The target was a carboxymuconolactone decarboxylase-like domain-containing protein from the Terrabacteria group.

Target sequence: MTDRTPADAIRDRYRTTLGTVPQGVEDRLQLAGHLGRLPTEEALAALRHIVLTDNPLGPRIQQLVHFGQLLALNHPTPARIHARGALHTGATFTDLIGVTETALITAGVPAYALGTEIVAELVAAERT

Starting antibody Fv, numbered sequentially along each chain: VH: QITLKESGPTLVKPTQTLTLTCTVSGFSYTYPIDHWIRQPPGKALEWLGVILSGGTTEYNAAFMSRLTITKDNSKNQVVLTMNNMDPVDTATYYCARSTAFIPYLLYWGQGTLVTVSS VL: DIQMTQSPSSLSASVGDRVTITCKASQDINNFLAWYQQKPGKAPKLLIYDATTRNTGVPDRFSGSGYGTDFTFTISSLQPEDIATYFCQQAYDYVWTFGQGTKLEIK

Structure prediction before any mutation:
């Protein structure tokens, strides 16, 4: 029998919300385990769960807001993850374009260009 | 060719649990939204519930106490479970799929008639 | 729940006639409305979505209009193959509801 660790529960939460455990998260969990700091990671994972899955906006709107924030901050990899997360929670491609256009007002052409690139990639992937 | 096909028993007794499976083939879409709808003979369509690509469900309040929708992405299957069947639940049951391109009931199964009687 | 009321419940018309079916929502649903055609013994087929947009492959004689609470479905020139029951459906909230249907027959 394999014993489950506190870090395994944290990995499960990331798999549930992101579909994978990003390497940066895995590295952070291993470091926290080594240094006796997993309680911080447990608290973070619990907070993420509430915010991402029990949000009063509901999961679809939460993912759309998250996507827009990441466009404005110019974080392409997480922005792609949360665009897909929005689709998983019932968002439409029109919703994603609306968020992308809103980011143009907030953060200018670089945010808009990133959003249109991401939406075009997602559309193209489904039309082949 | 895209195909949705309902399978399961066509006759159940009152109080029994109905389990229907919708198998999807010929369709490659990463973010499917899958629905169950029923139609009593000669009557209007009734939407029962939905399961989103990420696994979250929503149910018609009239049925939610006896209704569960689950899915198995590895088999491309969506399963309806409905407890405590009654003769008034006699209907044709359909699965249907929507996409983020057209978020309406775009693809339908052929339907399966389920009769609830002693 | 949002109630959808269709009129008329049934309709007889001749080939070539203009056919109009209406659907009223119990509250404002913007343009989140679809029209389906259901031929006897078959599953419904999506004709119109977002109140006015024809689905791929749907003939031009089928059209939809409306916004808010009052919606209209029109067949501009009835064809023999259009014999069916037609349903509206709102997709505004999480509990989707259908109109009771309009049975269309040829005189």
């Amino acid at each position: 029998m394999t014993d489950r660790t506190p870090a395994d529960a944290i990995r499960d939460r990331y798999r549930t919300t992101l579909g994978t455990v990003p390497q940066g998260v895995e590295d952070r969990l291993q470091l926290a385990g080594h240094l006796g700091r997993l309680p911080t990671e447990e608290a973070l994972a619990a907070l993420r769960h509430i915010v991402l899955t029990d949000n009063p906006l509901g999961p679809r709107i939460q993912q759309l807001v998250h996507f827009g924030q990441l466009l404005a901050l110019n974080h392409p990899t997480p922005a792609r993850i949360h665009a897909r997360g929005a689709l998983h929670t019932g968002a439409t491609f029109t919703d994603l374009i609306g968020v992308t256009e809103t980011a143009l007002i907030t953060a200018g052409v670089p945010a808009y260009a990133l959003g249109t690139e991401i939406v075009a990639e997602l559309v193209a992937a489904e039309r082949t | 060719q895209i195909t949705l096909k309902e399978s399961g028993p066509t006759l159940v007794k009152p109080t029994q649990t109905l389990t229907l499976t919708c198998t999807v083939s010929g369709f490659s879409y990463t973010y499917p939204i899958d629905h169950w709808i029923r139609q009593p003979p000669g009557k209007a369509l009734e939407w029962l519930g939905v399961i989103l690509s990420g696994g979250t469900t929503e149910y018609n309040a009239a049925f939610m106490s006896r209704l569960t929708i689950t899915k198995d992405n590895s088999k491309n299957q969506v399963v309806l479970t409905m407890n405590n069947m009654d003769p008034v639940d006699t209907a044709t049951y359909y699965c249907a799929r929507s996409t983020a391109f057209i978020p309406y009931l775009l693809y339908w199964g052929q339907g399966t008639l389920v009769t609830v009687s002693s | 729940d949002i109630q959808m009321t269709q009129s008329p419940s049934s309709l007889s018309a001749s080939v070539g006639d203009r056919v109009t079916i209406t659907c009223k929502a119990s509250q404002d649903i913007n343009n989140f409305l679809a029209w389906y055609q259901q031929k006897p013994g078959k599953a419904p087929k999506l004709l119109i979505y977002d109140a006015t947009t024809r689905n791929t492959g749907v003939p031009d004689r089928f059209s939809g209009s409306g916004y808010g609470t009052d919606f209209t479905f029109t067949i501009s020139s009835l064809q023999p193959e259009d014999i069916a029951t037609y349903f509206c459906q709102q997709a505004y909230d999480y509990v989707w509801t259908f109109g009771q249907g309009t049975k269309l027959e040829i005189k």

All structures and binding effects described here were predicted by computation, and none was measured.

The first candidate, heavy Y31D, was expected to hurt binding badly relative to the starting design, which served as the reference. In CDR-H1, the tyrosine had rested against target R84, L87 and H88. With aspartate, the antibody could not be placed reliably. A short, charged side chain probably could not cover the surface that the ring had covered.

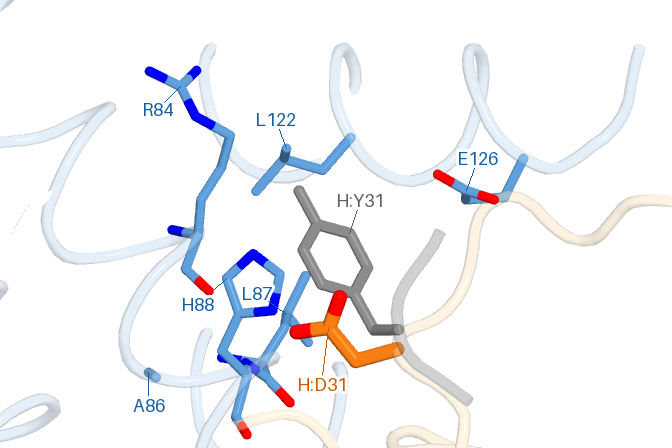
Heavy Y31D is overlaid on the reference pose near target R84, L87 and H88, with the old side chain gray, the new one orange and target residues blue. Throughout, dashed lines are the polar contacts of just the one model drawn; the text counts only contacts that most of the models share.

Heavy S53P, in CDR-H2, was also expected to hurt severely. The serine had lain against target H88 and hydrogen-bonded to it, whereas the proline variant had no dependable binding mode. Proline lacks a hydrogen-bond donor and restricts the backbone, and either property could have disturbed this loop.

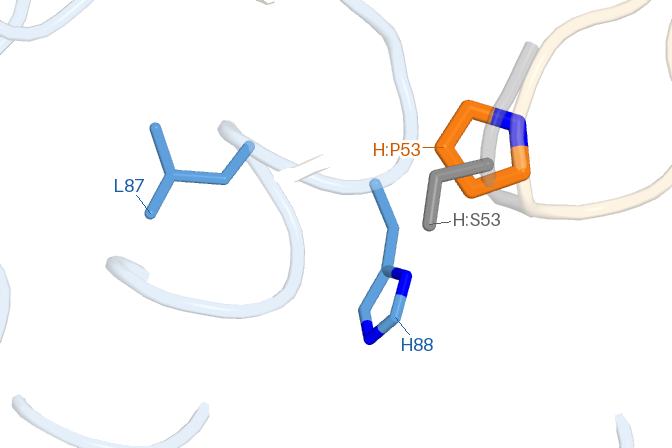
Heavy S53P is superimposed on the reference pose beside target L87 and H88.

In CDR-H3, heavy F101R was expected to hurt a great deal. The phenylalanine had touched target F93, V123, E126 and R127, but the arginine's contacts could not be established. Losing the ring may have removed nonpolar contact that this particular interface could not spare.

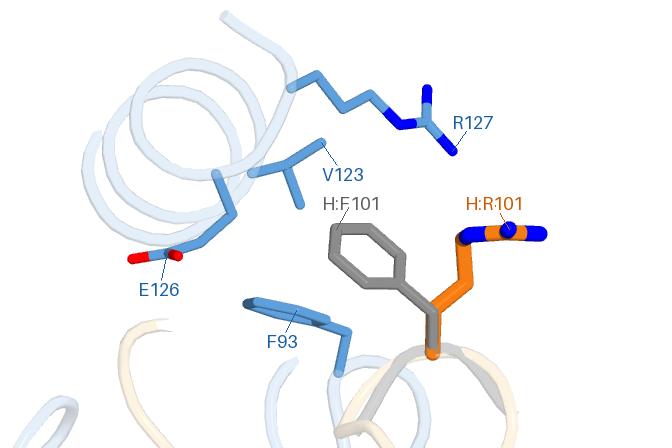
Heavy F101R is laid onto the reference pose among target F93, V123, E126 and R127.

The next candidate combined heavy Y29K/Y31W/S53L and was expected to hurt substantially. In the reference, heavy Y29 had met target E126, while heavy Y31 and S53 both lay against target H88. The altered complex was too uncertain to interpret, and no one substitution could be blamed.

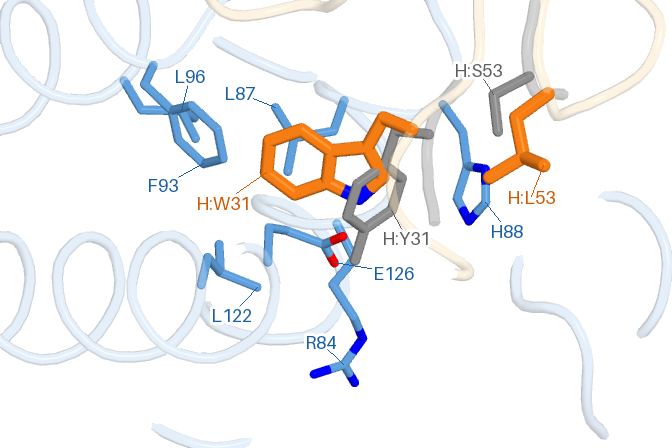
Heavy Y31W/S53L is overlaid on the reference pose, with target residues including R84, L87 and H88.

Heavy S28G was expected to hurt, though less than the preceding candidates. This CDR-H1 serine had only grazed target E126, and the glycine variant gave no trustworthy arrangement. The contacts did not explain the decline, although added loop flexibility was a possible cause.

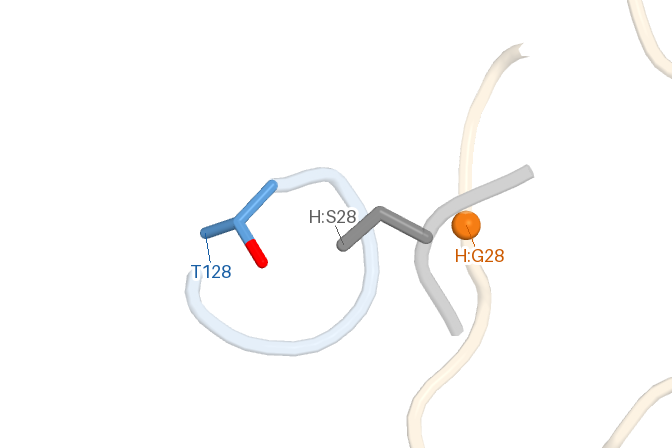
Heavy S28G is shown with target T128.

Heavy A100V, a small enlargement in CDR-H3, was expected to hurt sharply. The alanine had nestled against target T92 and F93, with a hydrogen bond joining its backbone to that of target F93. No reliable complex emerged with valine. Such a close backbone approach probably left little room for a branched side chain.

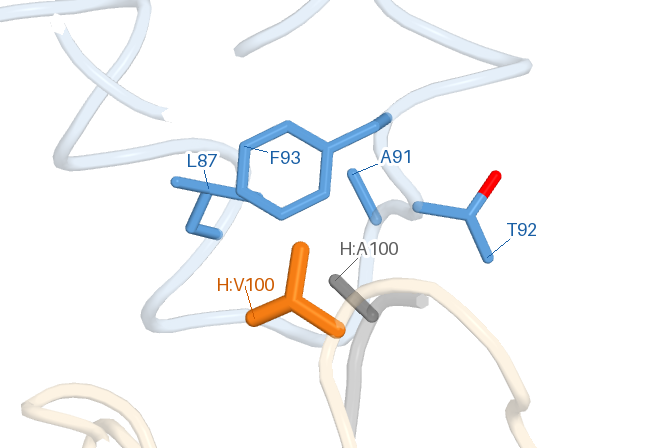
Heavy A100V is placed on the reference pose near target L87, A91, T92 and F93.

Together, heavy Y29H/T30D/L52K were expected to hurt greatly. Heavy Y29 had touched target E126, heavy T30 had hydrogen-bonded to it, and heavy L52 in CDR-H2 had leaned on target T89. The new contacts were unresolved. Aspartate might have been repelled by the target glutamate, but its effect was not isolated.

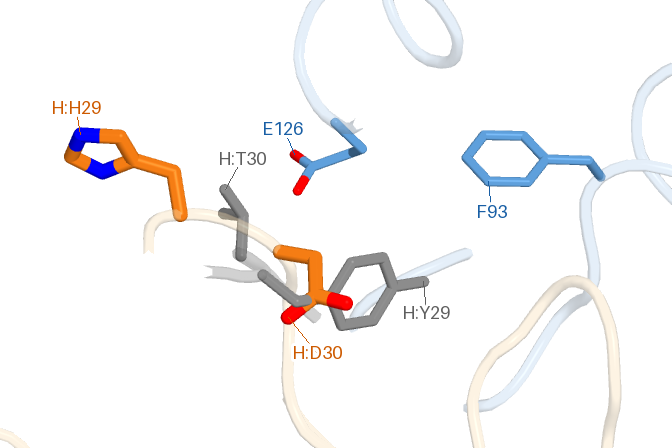
Heavy Y29H/T30D is superimposed on the reference pose with target F93 and E126.

Heavy S53N kept a polar side chain, yet was expected to hurt badly. The serine's hydrogen bond and close fit to target H88 gave way to an uncertain placement of the antibody. Since proline had also fared poorly, the site seemed to favor serine's combination of small size and hydrogen bonding.

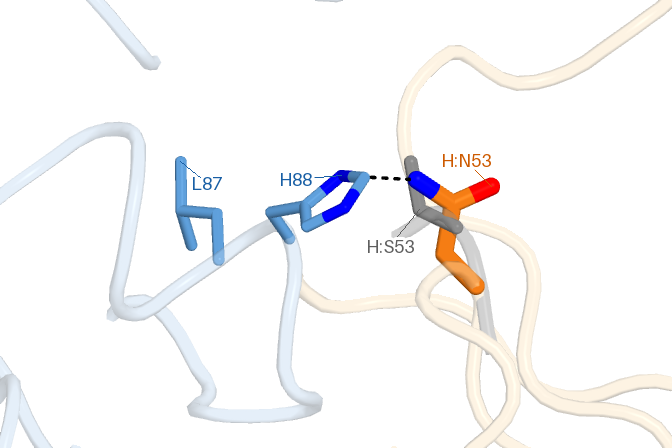
Heavy S53N appears beside target L87 and H88.

Heavy A100L was likewise expected to hurt by a wide margin. Where alanine had fitted against target T92 and F93, leucine yielded no convincing bound structure. As with valine, crowding was the likely cause. The starting design remained the reference.

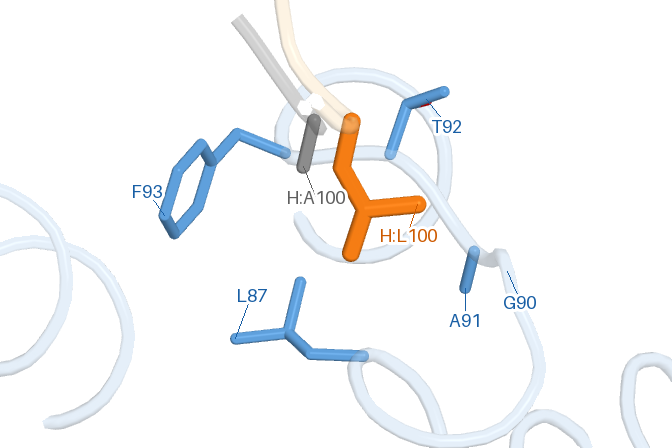
Heavy A100L is laid onto the reference pose near target L87, G90, A91, T92 and F93.

The candidate carrying heavy I33F/L52F/F101R was expected to help, and it became the reference. In CDR-H1, heavy F33 kept the isoleucine's contact with target G90 and also reached target T92. Heavy F52 kept the leucine's contact with target T89 and extended to target G90. Heavy R101 retained only target F93 among the former ring's partners.

Elsewhere, heavy E58 gained a salt bridge to target R60, and light Y94 a hydrogen bond to target D95. Heavy T30 lost its hydrogen bonds to target E126, and heavy S53 no longer packed against target H88. Because glycine leaves its backbone exposed, flat rings plausibly suited the loop around target G90. Heavy F101R had been unfavorable alone, so the new rings may have offset its cost or changed its surroundings, but their separate contributions were unknown.

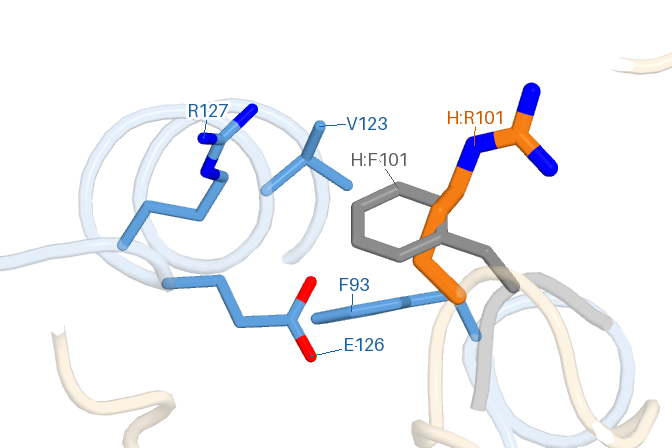
Heavy F101R is shown with target F93, V123, E126 and R127.

Adding a hydroxyl through heavy F52Y was expected to hurt. The tyrosine still lay on target T89 and G90, but heavy F33 lost contact with target T92, and light Y94 lost its hydrogen bond to target D95. Heavy R101 gained a salt bridge to target E126 and a hydrogen bond to the backbone of target V123. The hydroxyl may have shifted the fit at a cost those gains could not repay, and phenylalanine was retained.

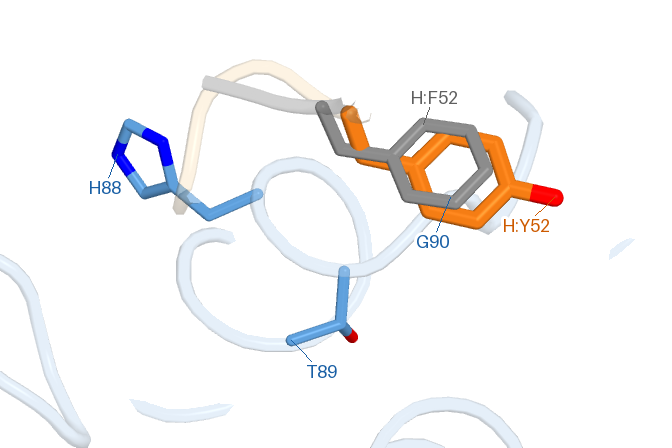
Heavy F52Y appears alongside target H88, T89 and G90.

Light F32R, in CDR-L1, was expected to help and was carried forward. The phenylalanine had touched target T94, whereas the arginine made no lasting contact with the target. On the other chain, heavy S28 gained a backbone-to-backbone hydrogen bond with target T128, and heavy T30 a hydrogen bond to the backbone of target A125. The benefit therefore seemed indirect, perhaps because releasing the ring let CDR-H1 settle against the target's C-terminal end.

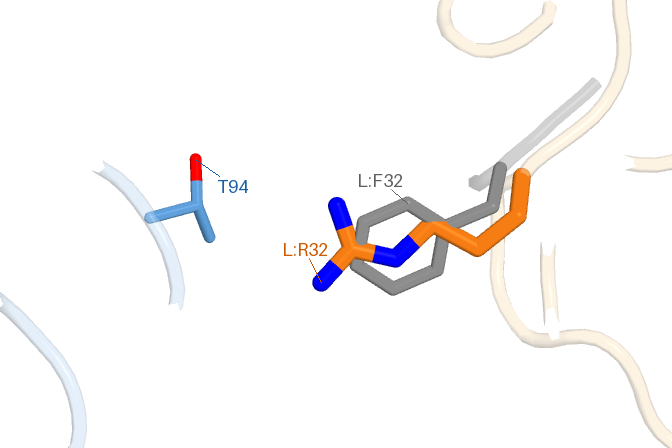
Light F32R is shown next to target T94.

Against this updated reference, light Y94L in CDR-L3 was expected to hurt. The tyrosine had rested on target R60 and G90, hydrogen-bonding to the backbone of target G90 and to target D95. Leucine merely brushed target R60, and the salt bridge from heavy E58 to that residue disappeared. Leucine has less reach and no hydroxyl, which probably accounted for the setback, and the tyrosine stayed.

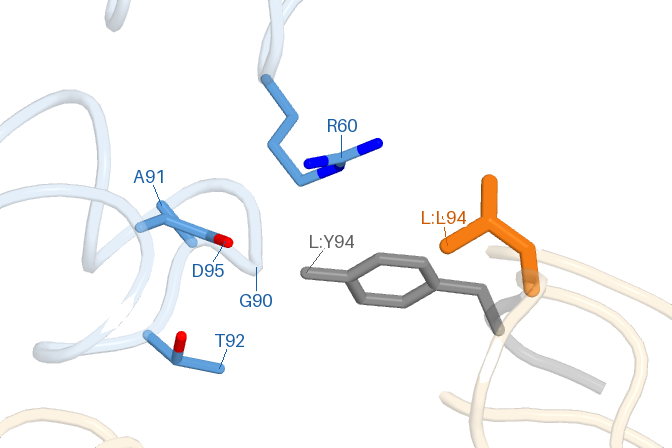
Light Y94L appears among target R60, G90, A91, T92 and D95.

Heavy S98G, in CDR-H3, was expected to help and joined the reference. Neither serine nor glycine maintained contact with the target. Nearby, heavy R101 came to rest against target E126, while heavy Y29 lost contact with that residue and heavy E58 lost its salt bridge to target R60. Glycine may have allowed a more favorable loop shape, though the contacts alone did not establish this.

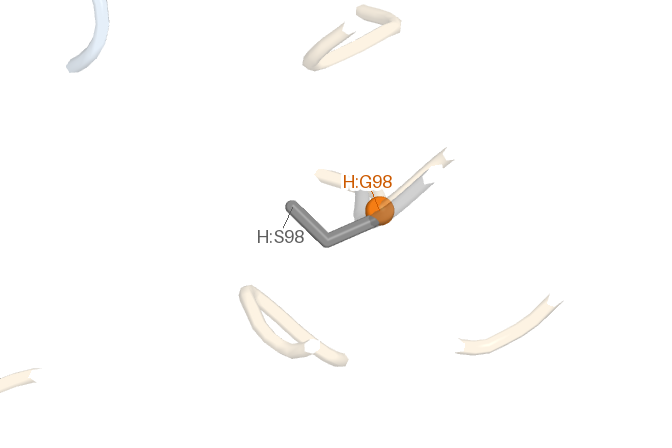
Heavy S98G is shown with no target residue close enough to be drawn.

The best design overall carried heavy I33F/L52F/S98G/F101R and light F32R. Together these substitutions were expected to help greatly relative to the start, and the interface was predicted with confidence.

Final sequence: VH: QITLKESGPTLVKPTQTLTLTCTVSGFSYTYPFDHWIRQPPGKALEWLGVIFSGGTTEYNAAFMSRLTITKDNSKNQVVLTMNNMDPVDTATYYCARGTARIPYLLYWGQGTLVTVSS VL: DIQMTQSPSSLSASVGDRVTITCKASQDINNRLAWYQQKPGKAPKLLIYDATTRNTGVPDRFSGSGYGTDFTFTISSLQPEDIATYFCQQAYDYVWTFGQGTKLEIK

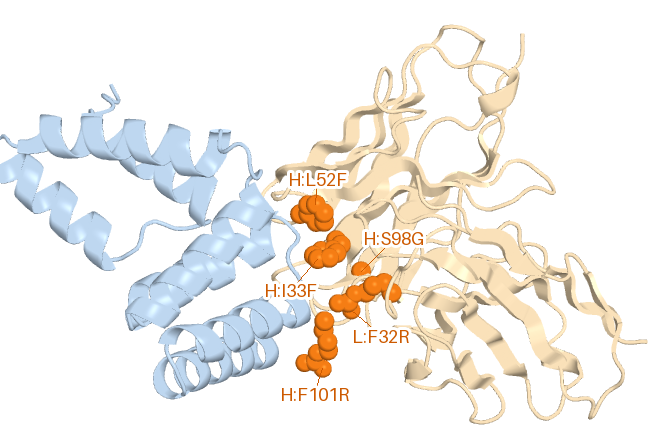
The whole final complex is shown with the target pale blue, the binder pale orange and side chains that differ from the start as orange spheres.

The predictions favored a binder that covered target L87 through F93 with aromatic rings and used small residues where the backbones met. Heavy Y31 lay on target L87 and H88, heavy F33 and F52 gathered around target G90, and heavy P103 touched target T92. Light Y94 supplied both a ring against target R60 and a hydrogen bond to the backbone of target G90. Among the small residues, heavy S53 and G54 hydrogen-bonded to target H88, and heavy A100 paired its backbone with that of target F93.

At the target's C-terminal end, the favored contacts were largely polar. Heavy S28 hydrogen-bonded to target T128, and heavy T30 to the backbone of target A125 and E126, while heavy F27 and Y29 lay against target R127. Heavy R101 formed a salt bridge with target E126, but that arginine was accepted only alongside heavy F33 and F52. Glycine at heavy 98 and arginine at light 32 were preferred despite lacking stable target contacts, whereas the salt bridge from heavy E58 appeared dispensable.

The predictions disfavored enlarging heavy A100, replacing heavy S53 with proline or asparagine, and placing aspartate at heavy 31. They also weighed, less strongly, against glycine at heavy 28, tyrosine at heavy 52 and leucine at light 94.